Scientist: What is the target?

Colleague: It is the copper resistance protein NlpE from Chitinophaga lutea, possibly just one domain of it. The site is a set of strands and their adjoining loops.

Scientist: The target sequence is: MTCLLASLQAHAQEGGTPYLYKGTVDGKLPVTMFLHAVPSECSGEMIYQGIYRYDKTAEPDNWLLLNIDHNGKNQFVMVETGFSGVLVLRKVGDTLTGIWLHPDGQKQMKVELKKKPVTEGQAEKYMNELDAANERDHDC

The starting design, a 69-residue minibinder, is: MDERYKRKIKELEKEAADNRTLRPLIPIIKAIMRRRGSRSRRRMKIIKFLLKLIMKLMRREEEEEDERN

In silico complex, binder last:
């Protein structure tokens, strides 16, 4: 097994699952969240990558990259890459609910998201946004 | 693994046990610390950030209780 074959095998085994969620922050600010979940090669534990945005922004394509971890069950913590906020969410069926926390500790907002169907075309579009967000984060 | 972070997490686990907002954060921080991988520097930044946020949230709740009393 050469290094090239090992690299191609790792790339070809990217069989992750896309998830699309839509809902609100603060009960009124519509948001879209896209998650991509891949099992770890070492443990089989799910590794999540994701982006989200506030839908009613004047700036186009204002996606925020999320650093996502979980307790192996239904609890997630998602840290915005600029450390501008934290989502603490619980997954129950098709919902993600919880809170958004301001980094200064003075403000929190309710978060309610519902899973939505995602087509292969949509998933590819969101994956491109996820990849672009990752490239921007690594260029620092 | 920094022993200061392990000790701090243990202290916060005791203090946060009765706090419904903070209680779910501690197990996840512990899970982050147990994970090994190529992103250890980013992981430590995230852990430091979450610990600082937890401390700010605990201070805010104390201030709100004092103001109501």
């Amino acid at each position: 097994m050469t290094c090239l074959l090992a690299s191609l095998q790792a790339h070809a085994q990217e069989g992750g699952t896309p998830y699309l969620y839509k809902g609100t922050v603060d009960g009124k600010l519509p948001v879209t969240m896209f998650l991509h979940a891949v099992p770890s090669e070492c443990s089989g534990e799910m590794i999540y990558q994701g982006i989200y945005r506030y839908d009613k922004t004047a700036e186009p394509d204002n996606w925020l990259l999320l650093n996502i971890d979980h307790n192996g069950k239904n609890q997630f913590v998602m840290v915005e890459t600029g450390f501008s906020g934290v989502l603490v969410l619980r997954k129950v069926g098709d919902t993600l609910t919880g809170i958004w926390l301001h980094p200064d500790g003075q403000k929190q907002m309710k978060v309610e998201l519902k899973k939505k169907p995602v087509t292969e075309g949509q998933a590819e579009k969101y994956m491109n946004e996820l990849d672009a967000a990752n490239e921007r984060d690594h260029d620092c | 693994m920094d022993e200061r972070y392990k000790r701090k997490i243990k202290e916060l686990e005791k203090e946060a046990a009765d706090n419904r907002t903070l209680r779910p954060l501690i197990p996840i921080i512990k899970a982050i610390m147990r994970r090994r991988g190529s992103r250890s520097r980013r992981r430590m930044k995230i852990i430091k950030f979450l610990l600082k946020l937890i401390m700010k949230l605990m201070r805010r709740e104390e201030e709100e209780e004092d103001e109501r009393n």

How do they meet?

Colleague: The binder's second and third helices lie against the target's hydrophobic V77, V86, V88 and L101, while the loop between those helices reaches the target's acidic E45 and D69. Every structure and change in binding here is predicted, not measured.

Scientist: What does N69Q do, at the binder's tail?

Colleague: It is predicted to strengthen binding, so this mutant becomes the running best. Neither asparagine nor the longer glutamine makes lasting contact with the target, which leaves the gain unexplained.

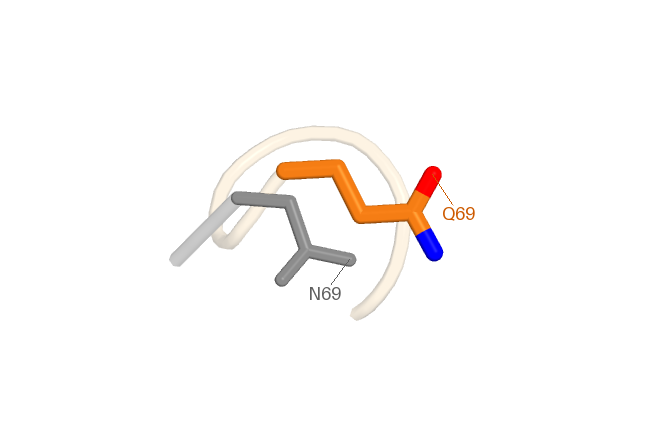
N69Q with no target residue nearby; close-ups show old side chains in gray, new ones in orange and target residues in blue. Here and below, any dashes link polar atoms that lie close in one sampled model; the description keeps to bonds found in a majority of the models.

Scientist: What about K6M and E13A in the first helix, with S38A in the loop before the third?

Colleague: Predicted affinity falls sharply, and the binder can no longer be placed reliably. None of these residues holds on to the target in the running best, so the cause may be indirect.

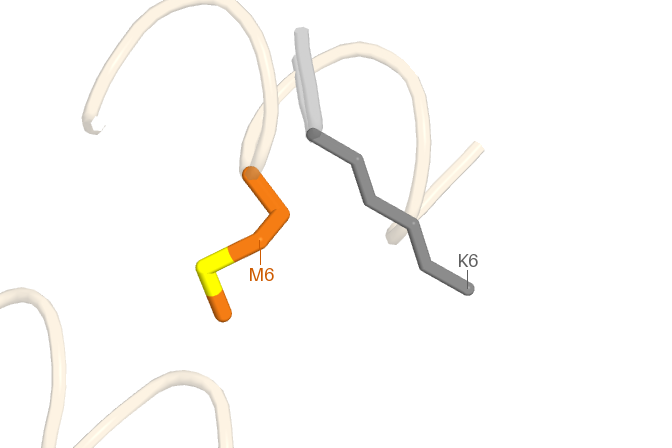
K6M, with no target residue close enough to draw.

Scientist: And P24K and L25M in the second helix, with R42N and L57I in the third?

Colleague: That mutant is predicted to bind far worse. In the running best, the binder's P24 and L25 rest on the target's V88, R42 bonds with the target's N67 and D137, and L57 meets its L101 and G105. The mutant's position is too uncertain to show which change matters.

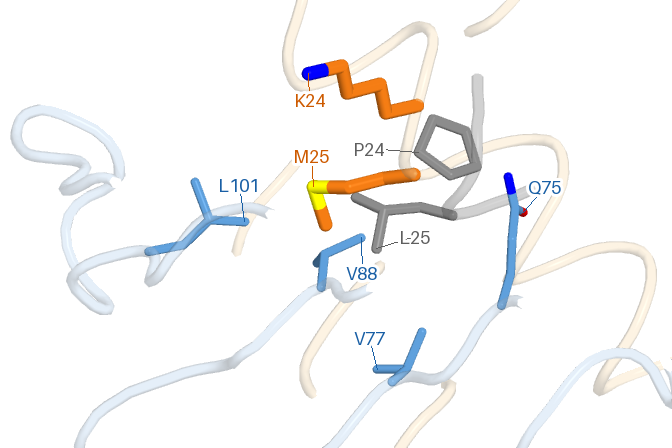
L25M and P24K near the target's Q75, V77, V88 and L101.

Scientist: What happens with E13A alone?

Colleague: The predicted effect is strongly negative, with no dependable bound structure. This mutation could therefore account for the earlier triple mutant's result by itself. The binder's E13 has no stable partner on the target, so perhaps it supports the binder's own fold.

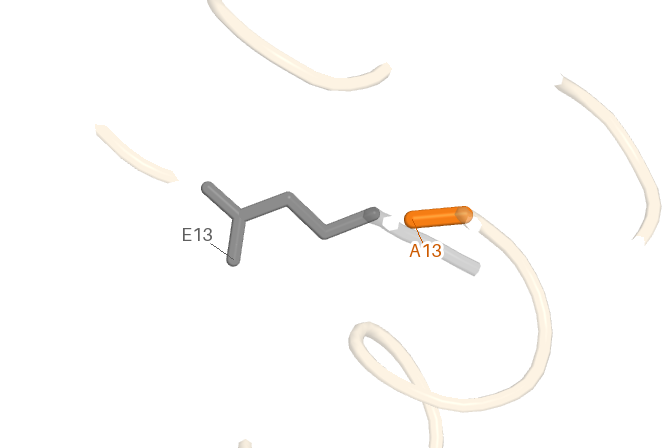
E13A, with no target residue close enough to draw.

Scientist: How does the combination of P24L, R35K, S38A and F49Q fare?

Colleague: Predicted affinity rises, and all four enter the running best. The binder's K35 keeps arginine's salt bridges to the target's E45 and D69 and adds hydrogen bonds to its H70. Elsewhere, the binder's R43 gains a salt bridge to E45, and its T21 a hydrogen bond to the target's Q108.

There are losses too. The binder's L24 gives up proline's contact with V88, and its Q49 retains only the target's F83, where phenylalanine also covered V79, V86 and P103. A38, like serine, stays clear. The added polar bonds may outweigh the lost packing, but no single mutation can take the credit.

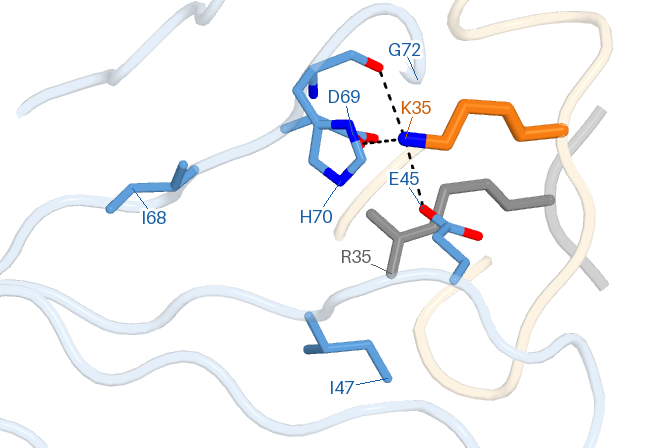
R35K among the target's E45, D69 and H70.

Scientist: What if the second helix then takes L24E?

Colleague: Predicted affinity is essentially unchanged, and leucine stays. Neither side chain engages the target steadily, which may be why a charge is tolerated, although the binder's neighboring L25 slips off the target's V88.

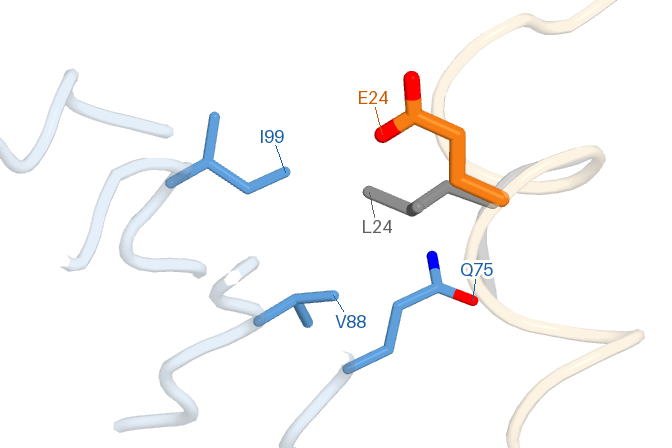
L24E near the target's Q75, V88 and I99.

Scientist: How about Q49G and L57M in the third helix, with R60E just beyond it?

Colleague: Together they are predicted to weaken binding greatly. The binder's E60 leaves arginine's partner, the target's Q106, and lies beside D104, where like charges should repel. Glycine at 49 only grazes the target's V79 and F83 and may loosen the helix, while methionine keeps leucine's contact with G105. The binder's T21 also loses its bond to Q108. Any of these losses could contribute.

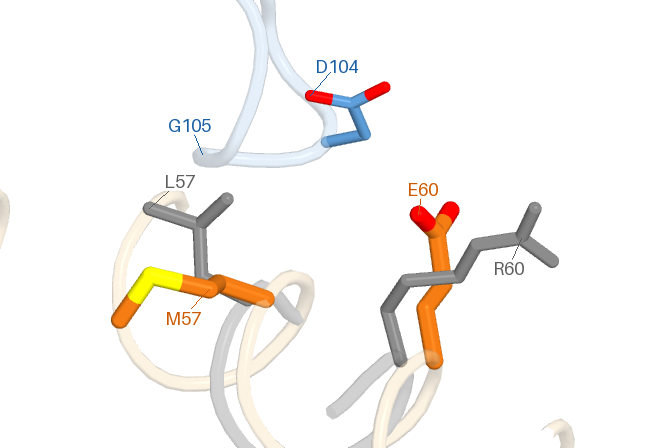
R60E and L57M near the target's D104 and G105, with the old binder laid onto the new pose.

Scientist: And K56I, late in the third helix?

Colleague: The predicted effect is about neutral, so it is not kept. Isoleucine leans on the target's D104 much as lysine does, suggesting that this contact does not depend on a positive charge.

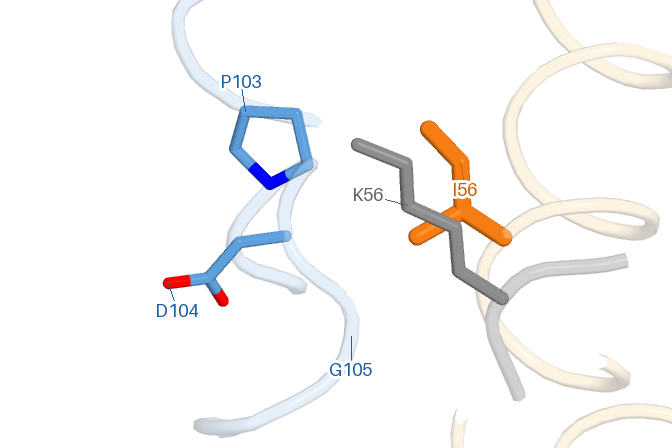
K56I beside the target's P103, D104 and G105.

Scientist: What comes of A31D, R39E and R43S, in and around the loop between the second and third helices?

Colleague: This mutant is predicted to bind worse. The binder's R43 forms salt bridges with the target's E45 and D69, whereas serine manages only a hydrogen bond to D69. Aspartate at 31 adds a hydrogen bond to the target's N71, and position 39 has no regular partner either way. All three make the binder more negative near an acidic patch, a plausible cause.

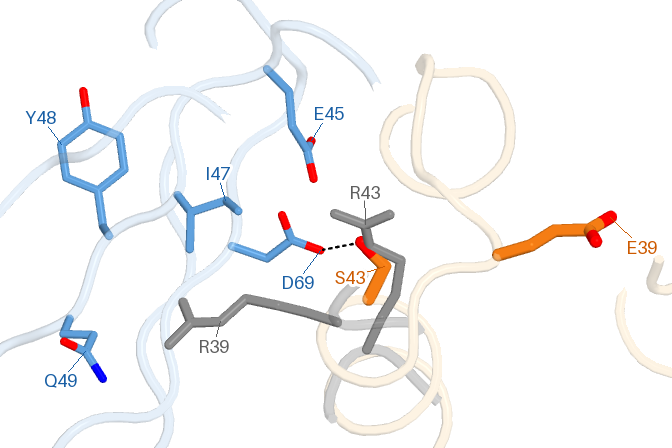
R43S and R39E near the target's E45, I47 and D69.

Scientist: Does M55R in the third helix change anything?

Colleague: Predicted binding stays about level, and the running best stands. Both side chains remain off the target, so the added charge presumably has nothing to pair with.

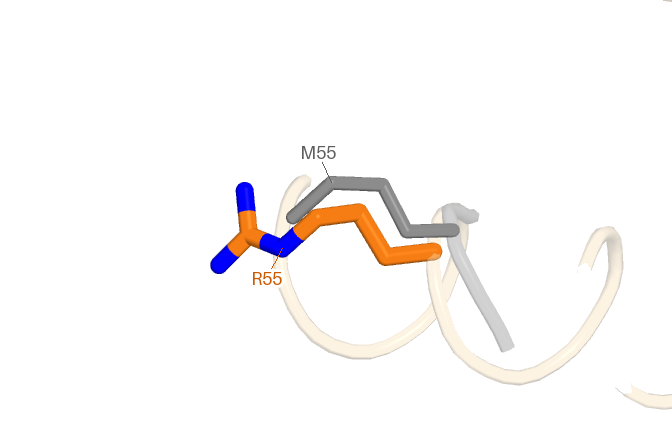
M55R, with no target residue close enough to draw.

Scientist: What does K35F do in the loop?

Colleague: It is predicted to weaken binding severely, leaving no trustworthy arrangement of the pair. The binder's lysine ties together the target's E45, D69 and H70. An aromatic ring can supply neither the charge nor those side-chain hydrogen bonds, which probably explains the loss.

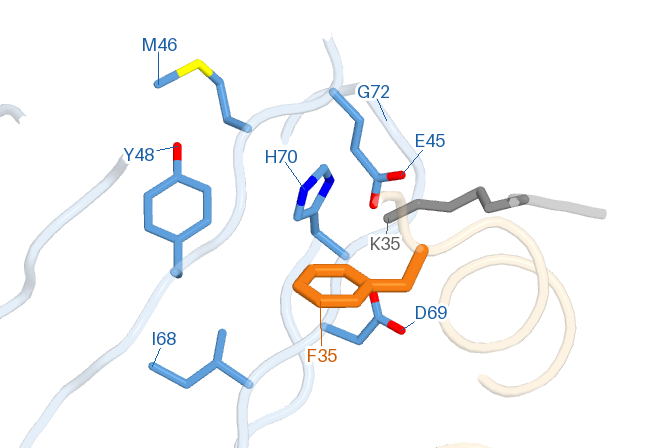
K35F near the target's E45, D69 and H70, with the mutant laid onto the earlier design's pose.

Scientist: Suppose I28K, A31R, K35R and R43P come together?

Colleague: Predicted affinity drops steeply, and the binder's placement becomes unreliable. Lysine puts a charge where the binder's I28 rests on the target's Q75 and V77, and arginine crowds a spot where A31 meets N71. Proline removes R43's salt bridges and may distort the third helix. The individual effects cannot be separated.

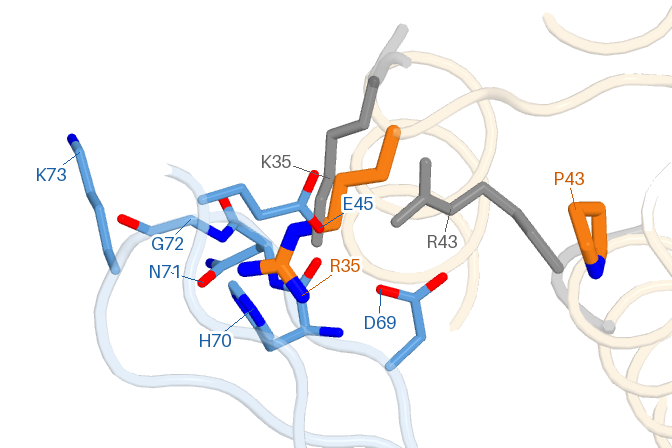
K35R and R43P near the target's E45, D69 and H70, with the mutant laid onto the earlier design's pose.

Scientist: And L24Y and A31S in the second helix, with L50V and K52L in the third?

Colleague: The predicted effect is negative. The binder's Y24 gains contact with the target's V88 and I99, and S31 hydrogen-bonds to its N71. However, the shorter valine at 50 hardly reaches the target's V77, the binder's I28 loses V77 too, and leucine at 52 drops lysine's contact with F83. Poorer hydrophobic coverage may cost more than the new contacts return.

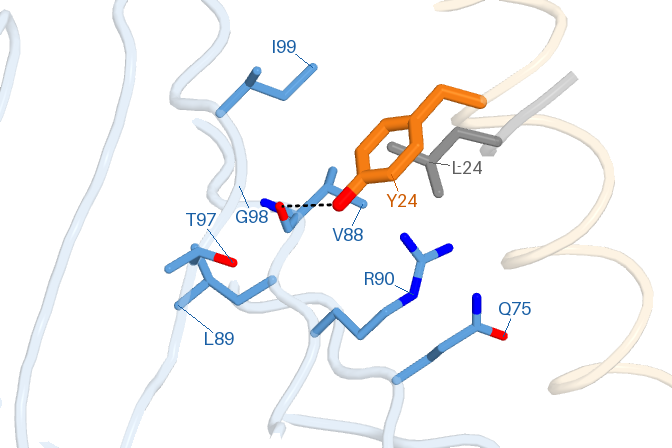
L24Y beside the target's V88 and I99.

Scientist: What about R43E alone, early in the third helix?

Colleague: The mutant is predicted to bind much worse, with no credible docking. Arginine pairs with the target's E45 and D69, and glutamate would face them with their own charge. Together with the serine and proline mutants, this suggests that position 43 needs to be positive.

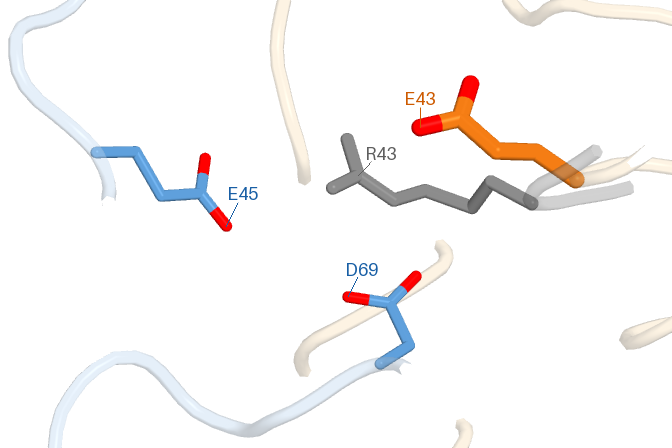
R43E near the target's E45 and D69.

Scientist: How do I28A, I32Q and L53F turn out?

Colleague: Predicted affinity falls a long way, and the complex is left undefined. Alanine shortens the binder's reach toward the target's Q75 and V77, and glutamine replaces an isoleucine lying against D69. Phenylalanine may be too bulky where the binder's L53 nestles among the target's V86, L101 and P103, though these are all conjectures.

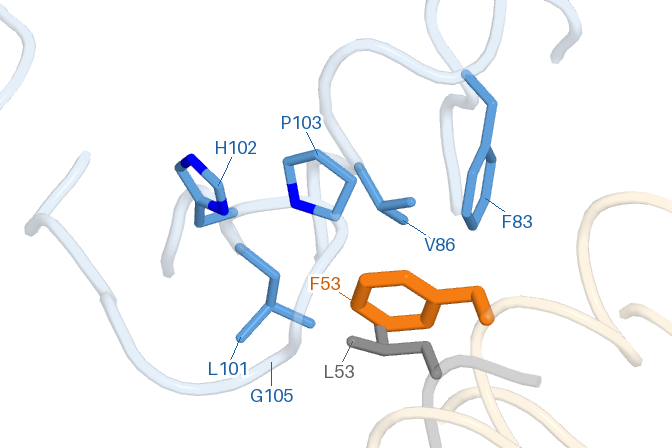
L53F among the target's F83, V86, L101 and P103.

Scientist: And K35R with R42M and Q49S?

Colleague: The predicted effect is heavily negative, with no clear binding position. In the running best, the binder's R42 only brushes the target's N67 and N134, Q49 touches F83, and K35 bonds to E45, D69 and H70. Arginine at 35 forms salt bridges in the starting design, so it cannot simply be blamed here.

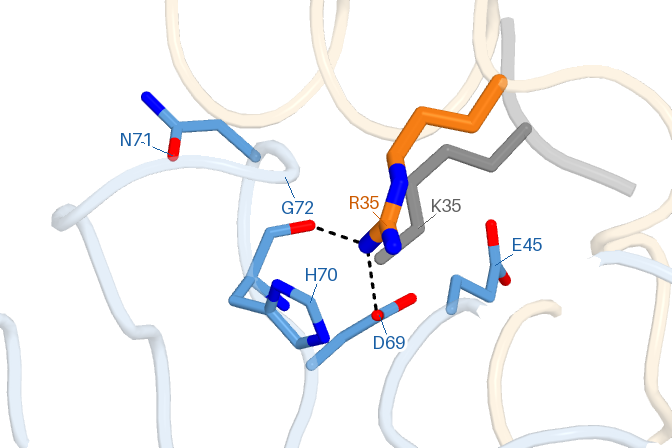
K35R near the target's E45, D69 and H70.

Scientist: What about L22A and A31D in the second helix, with S40P at the start of the third?

Colleague: They are predicted to strengthen binding, and all three join the running best. The binder's D31 keeps alanine's contact with the target's N71 and adds a salt bridge to its K73. Positions 22 and 40 stay off the target, though proline often suits a helix's start. The bridge may help, but A31D also appears in the earlier mutant with R39E and R43S, so its own share is uncertain.

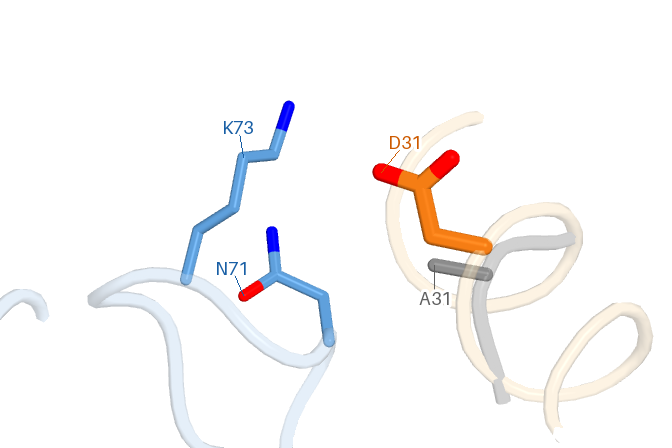
A31D beside the target's N71 and K73.

Scientist: What does R60I do, just past the third helix?

Colleague: Predicted affinity rises, and the mutation is kept. Arginine lies against the target's Q106, while isoleucine has no persistent contact, so the interface offers no clear reason.

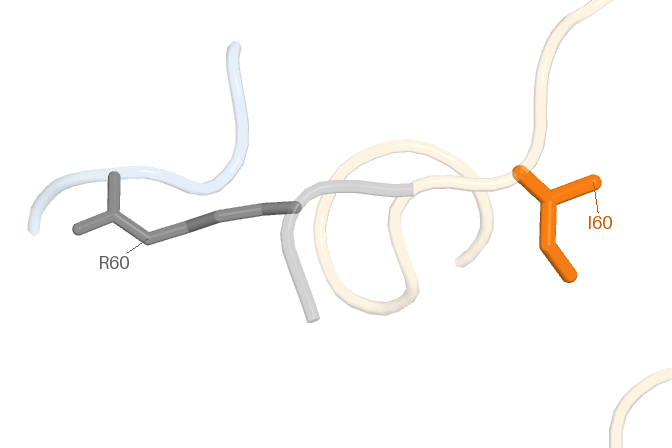
R60I with no target residue nearby, and the old binder laid onto the new pose.

Scientist: Which design is best overall?

Colleague: That last mutant, which has a confidently modelled interface and is predicted to bind far better than the start. It carries L22A, P24L, A31D, R35K, S38A, S40P, F49Q, R60I and N69Q.

Its sequence is: MDERYKRKIKELEKEAADNRTARLLIPIIKDIMRKRGARPRRRMKIIKQLLKLIMKLMRIEEEEEDERQ

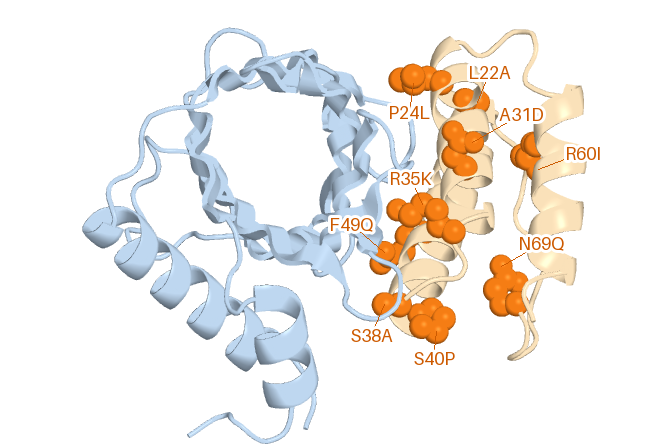
The final complex, with the target pale blue, the binder pale orange and side chains that differ from the start as orange spheres.

Scientist: So what does this target want from a binder?

Colleague: Most clearly, the predictions favor positive side chains at binder positions 35 and 43, facing the target's E45 and D69. Less directly, they favor keeping aliphatic side chains at 25, 28, 32, 50, 53 and 57, especially the leucines over the target's V77, V86, V88 and L101. Around the edge, the best design pairs D31 with the target's K73, T21 with Q108 and R42 with N67. Positions 24, 55 and 56 tolerate the individual swaps made there.

The predictions argue against an aromatic ring at 35, an acid at 43, and possibly an acid near the target's D104 or smaller side chains over V77. They also favor keeping the binder's E13, even though it sits away from the interface.